The binder covers a surface of loops, short helices and a strand on a ParB/Sulfiredoxin domain-containing protein from Erysipelotrichales, where exposed backbone lies among aromatic and charged side chains. All structures and changes in binding described here come from computer prediction, not from laboratory measurement.

Target sequence: MRIIKVDISQINYQYRDYDQNLYDSVMRIGFSFPIQLIIKDNKYLCLDGHKRLSVLQDILEKNPQYKRGSQVYVLIKNNDNIRSNDCWRGRNSH

Starting nanobody (VHH): QVQLQESGGGLVQAGGSLRLSCAVSGSSFRIMNADWYRQAPGKQRELVASLNSNGNTNYADSVKGRFTITRDNAKNTVYLQMNSLKPEDTAVYYCHAELRPLDRYGSAPEYWGQGTQVTVSS

Predicted structure:
């Protein structure tokens, strides 16, 4: 199991709604846990952390000088049983 | 008032090409996620292509190498270029997008277009 730093621009994630509490937490202490992702077709696909990445995207848009920067710790998961559409599927109205 | 309007569907011979367009009404939004879905008669709606705010794209295996999703930021329009079309691509294609208002953060409500028919004859 390996934890590395990856720039948010390299991570394939979906913007998710979040509340102010999460925004404030990320602003104050950053990410408490690594973003979980897999590698498929030479891309980093987010499994867990879409909301935290969405917060970071908005923080960086408001304040490009955010002191924790644009790089995040990620954990690369085994993808033997994980399909790519499970990582990037949009909302389902069903 | 935000609306998604698809265009560019129609009848095409197998091996042909079509370009679908999805225009977002207004200019007060940022596209956070944009997707194309399709639904053939008697089947579940399936995700075909997606493009996120980082510009990253993903494709269903059945269309990889043949379909390309792009965005024109100046026109707030999302495209699906469909090449090497097959009868199996016949479906209603739906634009889906999550749009964040330019003046606030933390919410990007989803919107759906009405759909456009693509029919590929053999």
């Amino acid at each position: 199991m390996r934890i590395i730093k990856v720039d948010i621009s390299q991570i394939n994630y979906q913007y998710r709604d979040y509340d102010q509490n999460l925004y404030d937490s990320v602003m104050r202490i950053g990410f408490s846990f690594p973003i979980q992702l897999i590698i498929k077709d030479n891309k980093y696909l987010c499994l867990d952390g879409h909301k935290r990445l969405s917060v970071l995207q908005d923080i960086l848009e408001k304040n490009p000088q955010y002191k924790r920067g644009s790089q995040v710790y990620v954990l690369i998961k085994n993808n033997d049983n994980i399909r790519s559409n499970d990582c990037w599927r949009g909302r389902n109205s069903h | 008032q935000v609306q998604l309007q698809e265009s560019g569907g129609g009848l095409v011979q197998a091996g042909g090409s079509l370009r679908l367009s999805c225009a977002v009404s207004g200019s007060s939004f940022r596209i956070m996620n944009a997707d194309w879905y399709r639904q053939a008669p008697g089947k579940q709606r399936e995700l075909v292509a997606s493009l996120n705010s980082n510009g990253n794209t993903n494709y269903a295996d059945s269309v990889k190498g043949r379909f390309t999703i792009t965005r024109d930021n100046a026109k707030n329009t999302v495209y699906l270029q469909m090449n090497s079309l097959k009868p199996e691509d016949t479906a209603v294609y739906y634009c889906h997008a999550e749009l964040r208002p330019l003046d606030r953060y933390g919410s990007a409500p989803e919107y759906w277009g009405q759909g456009t028919q693509v029919t590929v004859s053999s």

Numbering is sequential along each chain, not by an antibody scheme. Substitutions are always in the binder, and each mutant is made from and compared with the current lead, initially the starting nanobody.

Problem: In CDR3, the backbone of G106 hydrogen-bonds to target Y15 and to the backbone of Y18. What does G106A do?

Solution: It is predicted to be harmful. Alanine keeps the Y18 bond and rests against that residue, but loses the Y15 bond. Even a methyl group may disturb the loop's fit here.

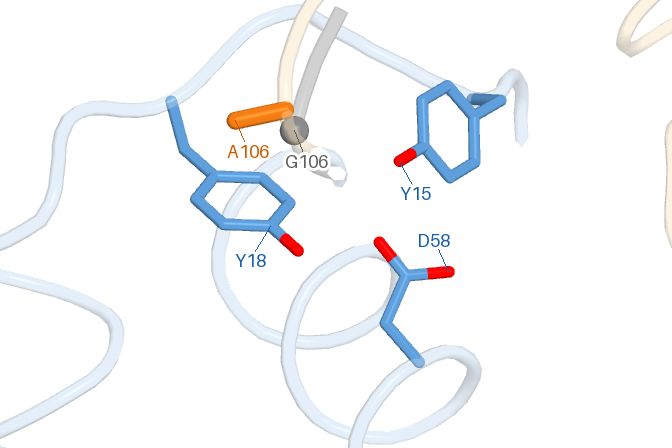
G106A beside target Y15, Y18 and D58, with the old side chain gray, the new one orange and target residues blue. The close-ups each come from a single predicted structure, whose polar contacts are dashed; the discussion ignores those that don't recur across predictions.

Problem: N33 in CDR1 touches target Q14 and bonds to the Y15 backbone, while Y105 in CDR3 lies against target D58, E61 and K62. How does N33R with Y105A fare?

Solution: Predicted affinity is much lower, and no reliable binding mode emerges. Arginine may be too long for its site, and alanine gives up a broad ring surface. Either could be responsible.

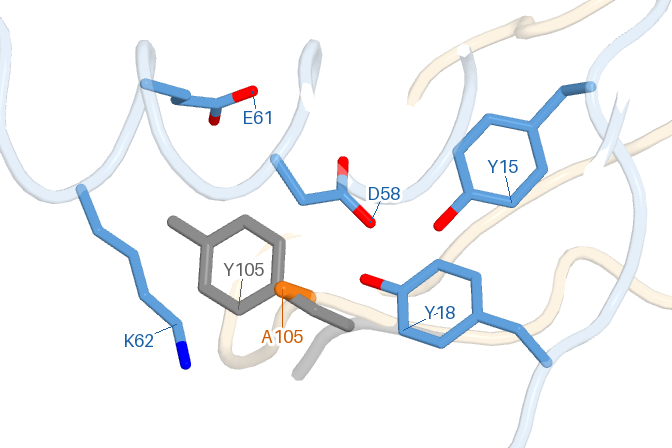
Y105A, overlaid on the lead's pose, near target D58, E61 and K62.

Problem: N58 in CDR2 hydrogen-bonds to target N12 and touches W88. What if N58S accompanies G106L, at the glycine beside target Y15 and Y18?

Solution: The pair is predicted to be very harmful, leaving the placement uncertain. Serine may fall short of asparagine's partners, and leucine may crowd the CDR3 backbone away from the target.

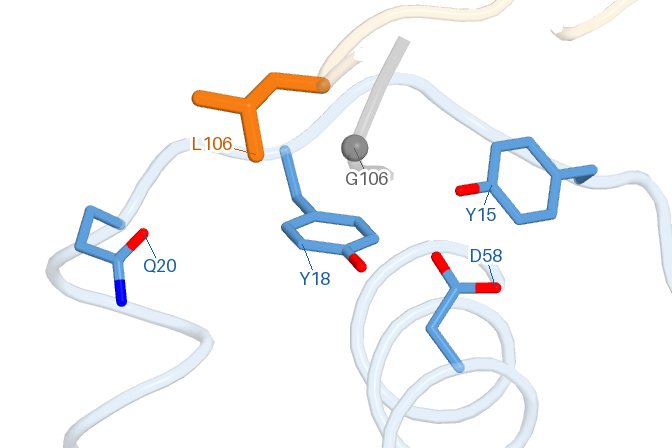
G106L, overlaid on the lead's pose, near target Y15, Y18 and Q20.

Problem: N33 bonds to the target's Y15 backbone, and N52 in CDR2 to target N12 and the Y13 backbone. What follows from N33K with N52P?

Solution: Predicted affinity falls sharply, with no dependable pose. Both amides that grip this target loop are gone, and proline, which donates no hydrogen bond, may also distort CDR2.

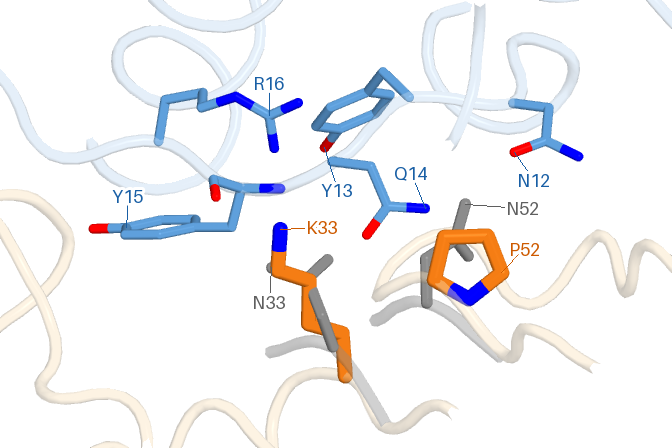
N33K and N52P, overlaid on the lead's pose, along target N12 to R16.

Problem: In CDR2, N56 bonds to the target's I11 backbone and touches N12, while Y59 only grazes target W88. How does N56H with Y59D compare?

Solution: The pair is predicted to be helpful and becomes the current lead. H56 bonds to the target's S9 backbone and lies against Q10 and N12, while D59 makes no consistent contact. The ring may cover this stretch better, but the two effects cannot be separated.

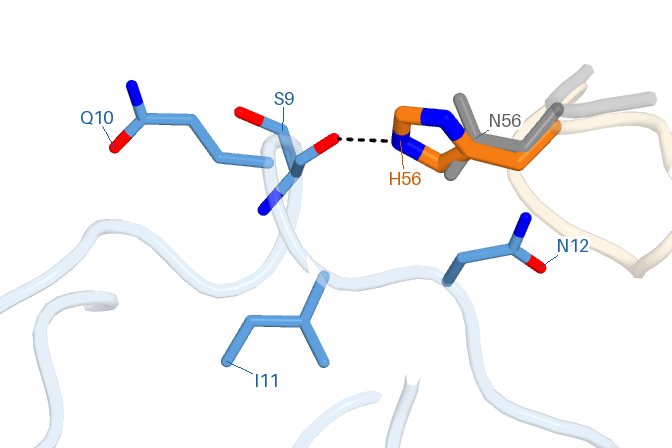
N56H beside target S9, Q10, I11 and N12.

Problem: Y105 rests on target D58, E61 and K62, and the G106 backbone bonds to target Y15 and Y18. What do Y105F and G106Q do together?

Solution: Predicted affinity is much lower. F105 trades target E61 for Y23. Q106 touches Y18 and bonds to Q20, but the backbone bonds at this position disappear, and CDR2 contacts shift too. The new contacts probably cannot replace the close backbone fit.

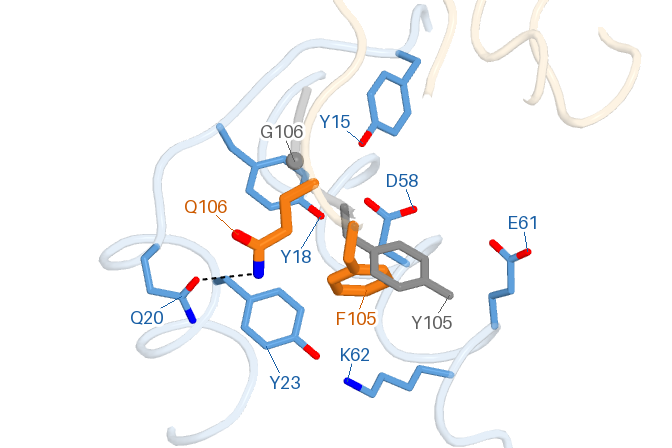
Y105F and G106Q among target Y15, Y18, Q20, Y23, D58, E61 and K62.

Problem: Next to G106 and its bonds to target Y15 and Y18, S107 hydrogen-bonds to target D17. What about G106S with S107D?

Solution: This is predicted to be very harmful, and the model finds no convincing arrangement. D107 would bring a negative charge toward D17, while S106 gives up glycine's backbone freedom.

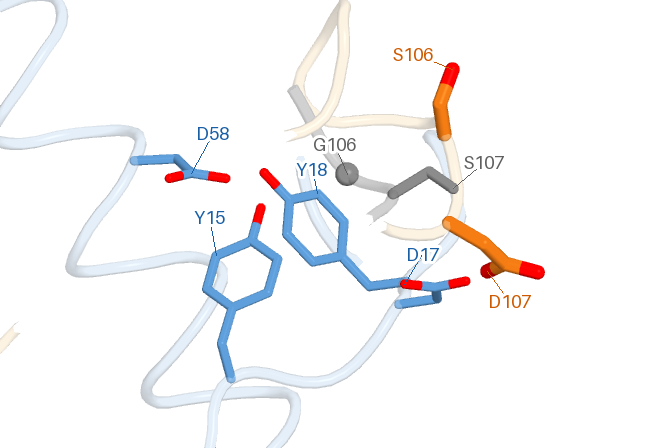
G106S and S107D, overlaid on the lead's pose, near target Y15, D17 and Y18.

Problem: N58 contacts target N12 and W88, and R100 in CDR3 forms salt bridges with target D58 and E61. What is the effect of N58V with R100G?

Solution: Predicted affinity drops steeply, and the docking is uncertain. Removing the positive charge facing an acidic patch is a plausible cause, though valine also lacks asparagine's hydrogen-bonding amide.

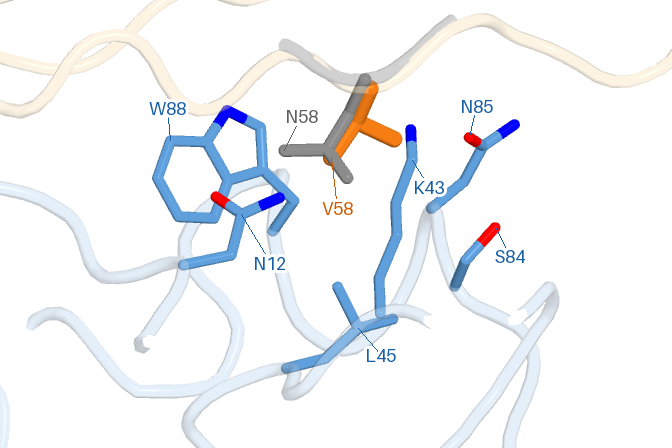
N58V, overlaid on the lead's pose, near target N12, K43, L45 and W88.

Problem: S50 in CDR2 sits against target W88. What happens with S50W?

Solution: It is predicted to be helpful, and the current lead now carries it. W50 packs against target S84, N85 and W88, and binder N33 and D35 also engage W88. The large ring probably fills space that serine left open, outweighing lost contacts from N52 to N12, N54 to I11 and N58 to W88.

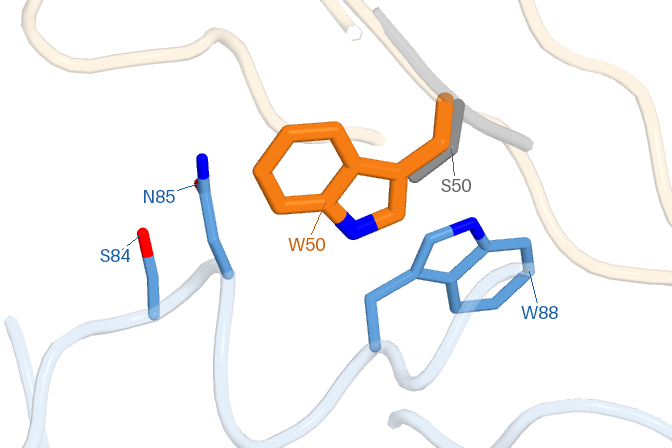
S50W beside target S84, N85 and W88.

Problem: S107 offers a hydrogen bond to target D17. How does S107I fare?

Solution: On its own, it is predicted to be very harmful, with no trustworthy pose. Isoleucine has no hydroxyl for the carboxylate, and its branched bulk may not fit the loop.

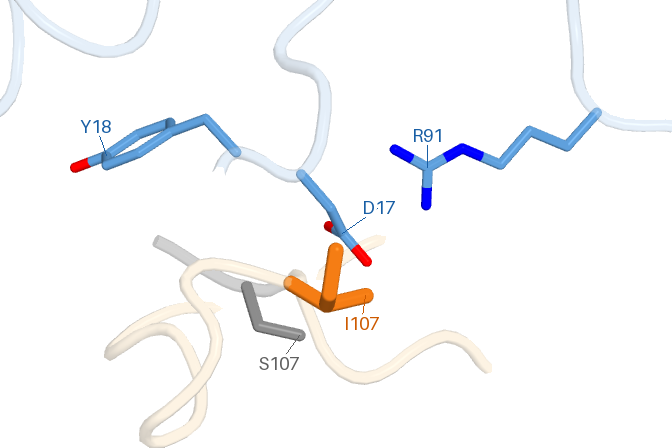
S107I, overlaid on the lead's pose, near target D17, Y18 and R91.

Problem: M32 in CDR1 lies on target Y15, and H56 bonds to the target's S9 backbone while touching Q10 and N12. What do M32S and H56Q bring?

Solution: Predicted affinity is far lower. Q56 keeps histidine's contacts and adds a bond to the Q10 backbone, but S32 scarcely reaches Y15, and CDR3 loses some contact with E61 and Y18. Lost nonpolar cover over Y15 is the likelier cause, although it is not tested alone.

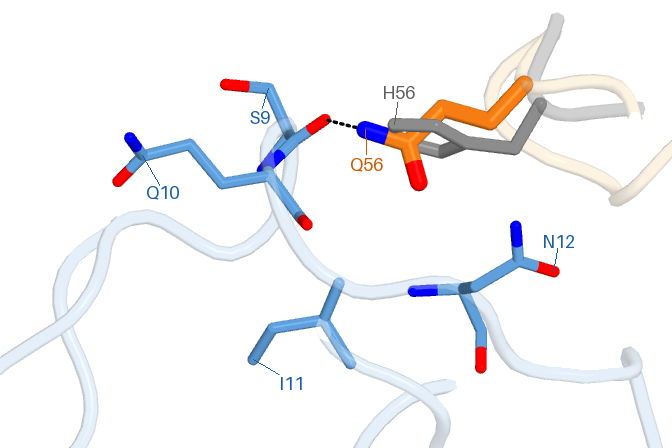
H56Q beside target S9, Q10, I11 and N12.

Problem: L51 in CDR2 only brushes target W88, and S107 bonds to target D17. What comes of L51K with S107T?

Solution: The mutant is predicted to be very harmful, and its position on the target is unresolved. Threonine keeps a hydroxyl but branches like isoleucine. Position 51 usually faces a nanobody's core, where lysine would be costly, so either substitution may contribute.

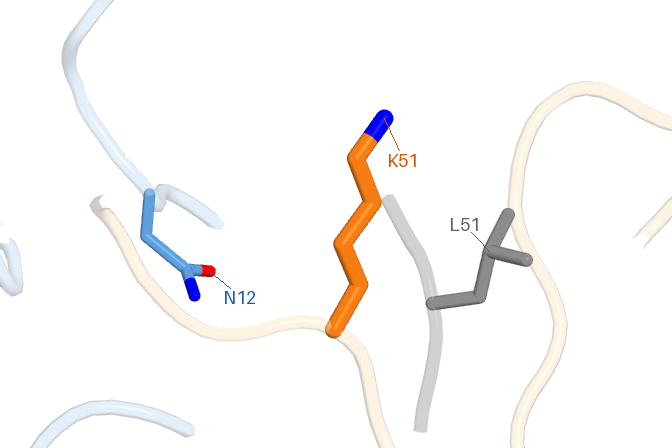
L51K, overlaid on the lead's pose, with target N12.

Problem: N58 now hydrogen-bonds to target K43, and G106 still holds target Y15 and Y18. How does N58F with G106D compare?

Solution: Predicted affinity is much lower, without a credible pose. D106 would place both bulk and charge near target D58, and the rigid F58 ring may fit poorly at its own site.

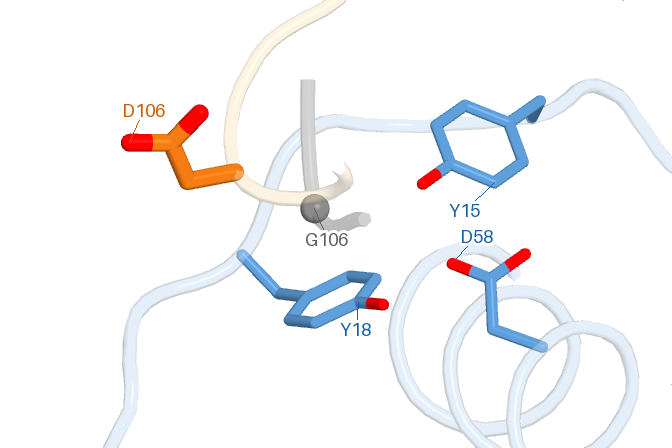
G106D near target Y15, Y18 and D58.

Problem: D35 in CDR1 touches and hydrogen-bonds to target W88. What if D35S is combined with G106A, beside target Y15 and Y18?

Solution: The combination is predicted to be harmful. S35 hardly reaches W88, and binder N52 loses contact with it. A106 keeps its backbone bonds this time and adds one to target D58. A looser hold on W88 may matter, but G106A was also unfavorable alone.

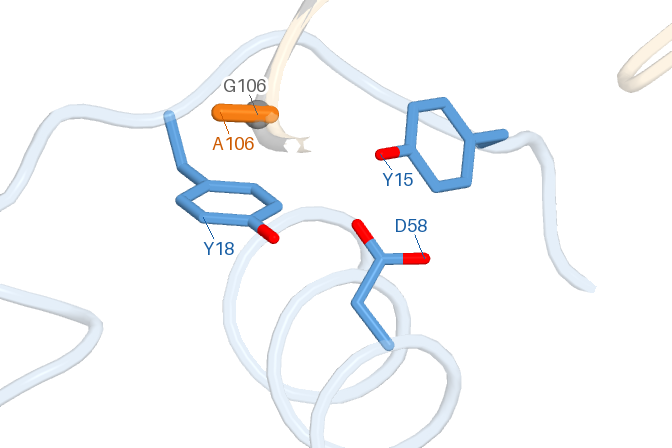
G106A near target Y15, Y18 and D58.

Problem: H56 contacts target S9, Q10 and N12, and N58 bonds to target K43. What results from H56N with N58M?

Solution: Predicted affinity is higher, making this the current lead. The restored N56 bonds to the target's S9 and I11 backbone, M58 nestles against D41, K43, L45 and S84, and W50 gains a bond to N12. Flexible methionine may suit the space beside W50, though neither substitution is isolated.

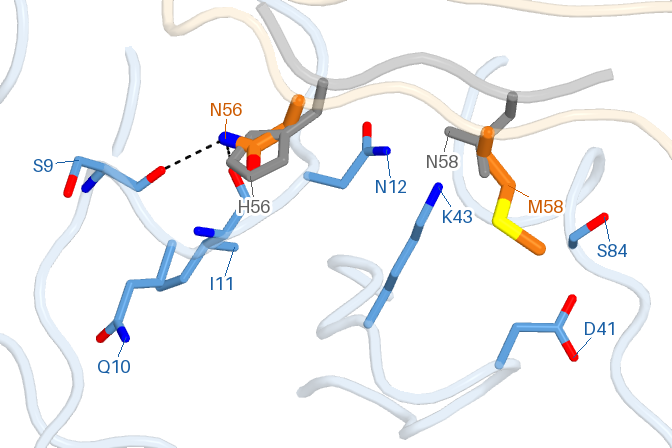
H56N and N58M among target S9 to N12, D41, K43 and S84.

Problem: L51 skims target W88, while N54 in CDR2 touches target S9 and hydrogen-bonds to Y13. What do L51D and N54S do?

Solution: Together they are predicted to be harmful. D51 remains marginal, S54 loses the Y13 bond, and M58 slips from target D41 and S84. Serine may be too short, or a charge at 51 may unsettle CDR2.

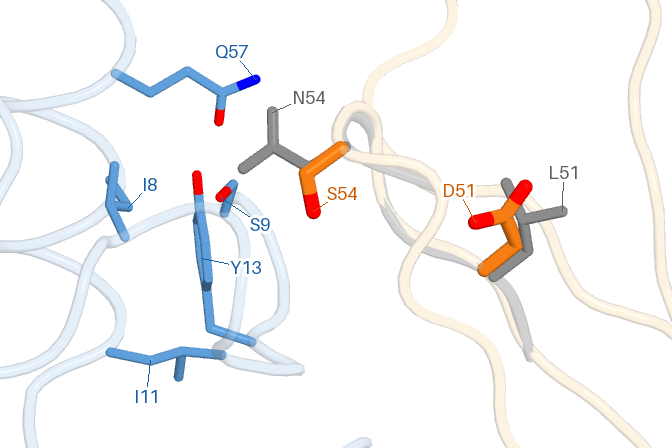
L51D and N54S with target I8, S9, I11, Y13 and Q57.

The best design overall carries S50W, N58M and Y59D, with position 56 back to asparagine. Its interface is modelled confidently, and its predicted affinity is far above that of the start.

Final sequence: QVQLQESGGGLVQAGGSLRLSCAVSGSSFRIMNADWYRQAPGKQRELVAWLNSNGNTMDADSVKGRFTITRDNAKNTVYLQMNSLKPEDTAVYYCHAELRPLDRYGSAPEYWGQGTQVTVSS

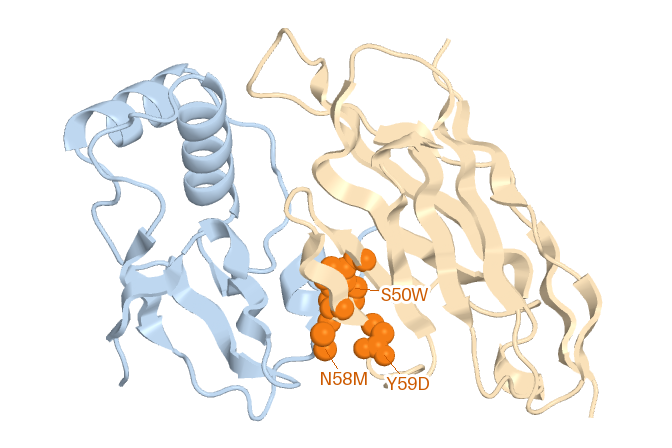
The final complex, with the target pale blue, the binder pale orange and side chains that differ from the start as orange spheres.

For this target, the predictions favor a large aromatic at binder position 50 against target S84, N85 and W88, with D35 bonding to W88 and a flexible nonpolar side chain at 58 reaching K43 and L45. Along target S9 to Y15, they favor hydrogen-bonding asparagines at 33, 52, 54 and 56, with M32 covering Y15. The acidic D58 and E61 patch is met by binder R30, R100 and Y105, and target K40 and D41 by the opposite charges of framework D61 and K64. Binder D59 lies near the like-charged D41, so its own value is uncertain.

Most of these preferences rest on modelled contacts or paired substitutions. The most direct evidence supports W50, glycine at 106 against target Y15 and Y18, and serine at 107 facing D17. The predictions argue against any side chain at 106 and nonpolar bulk at 107 and, less firmly, against charge at 51 or shortening the residues at 32, 100 and 105.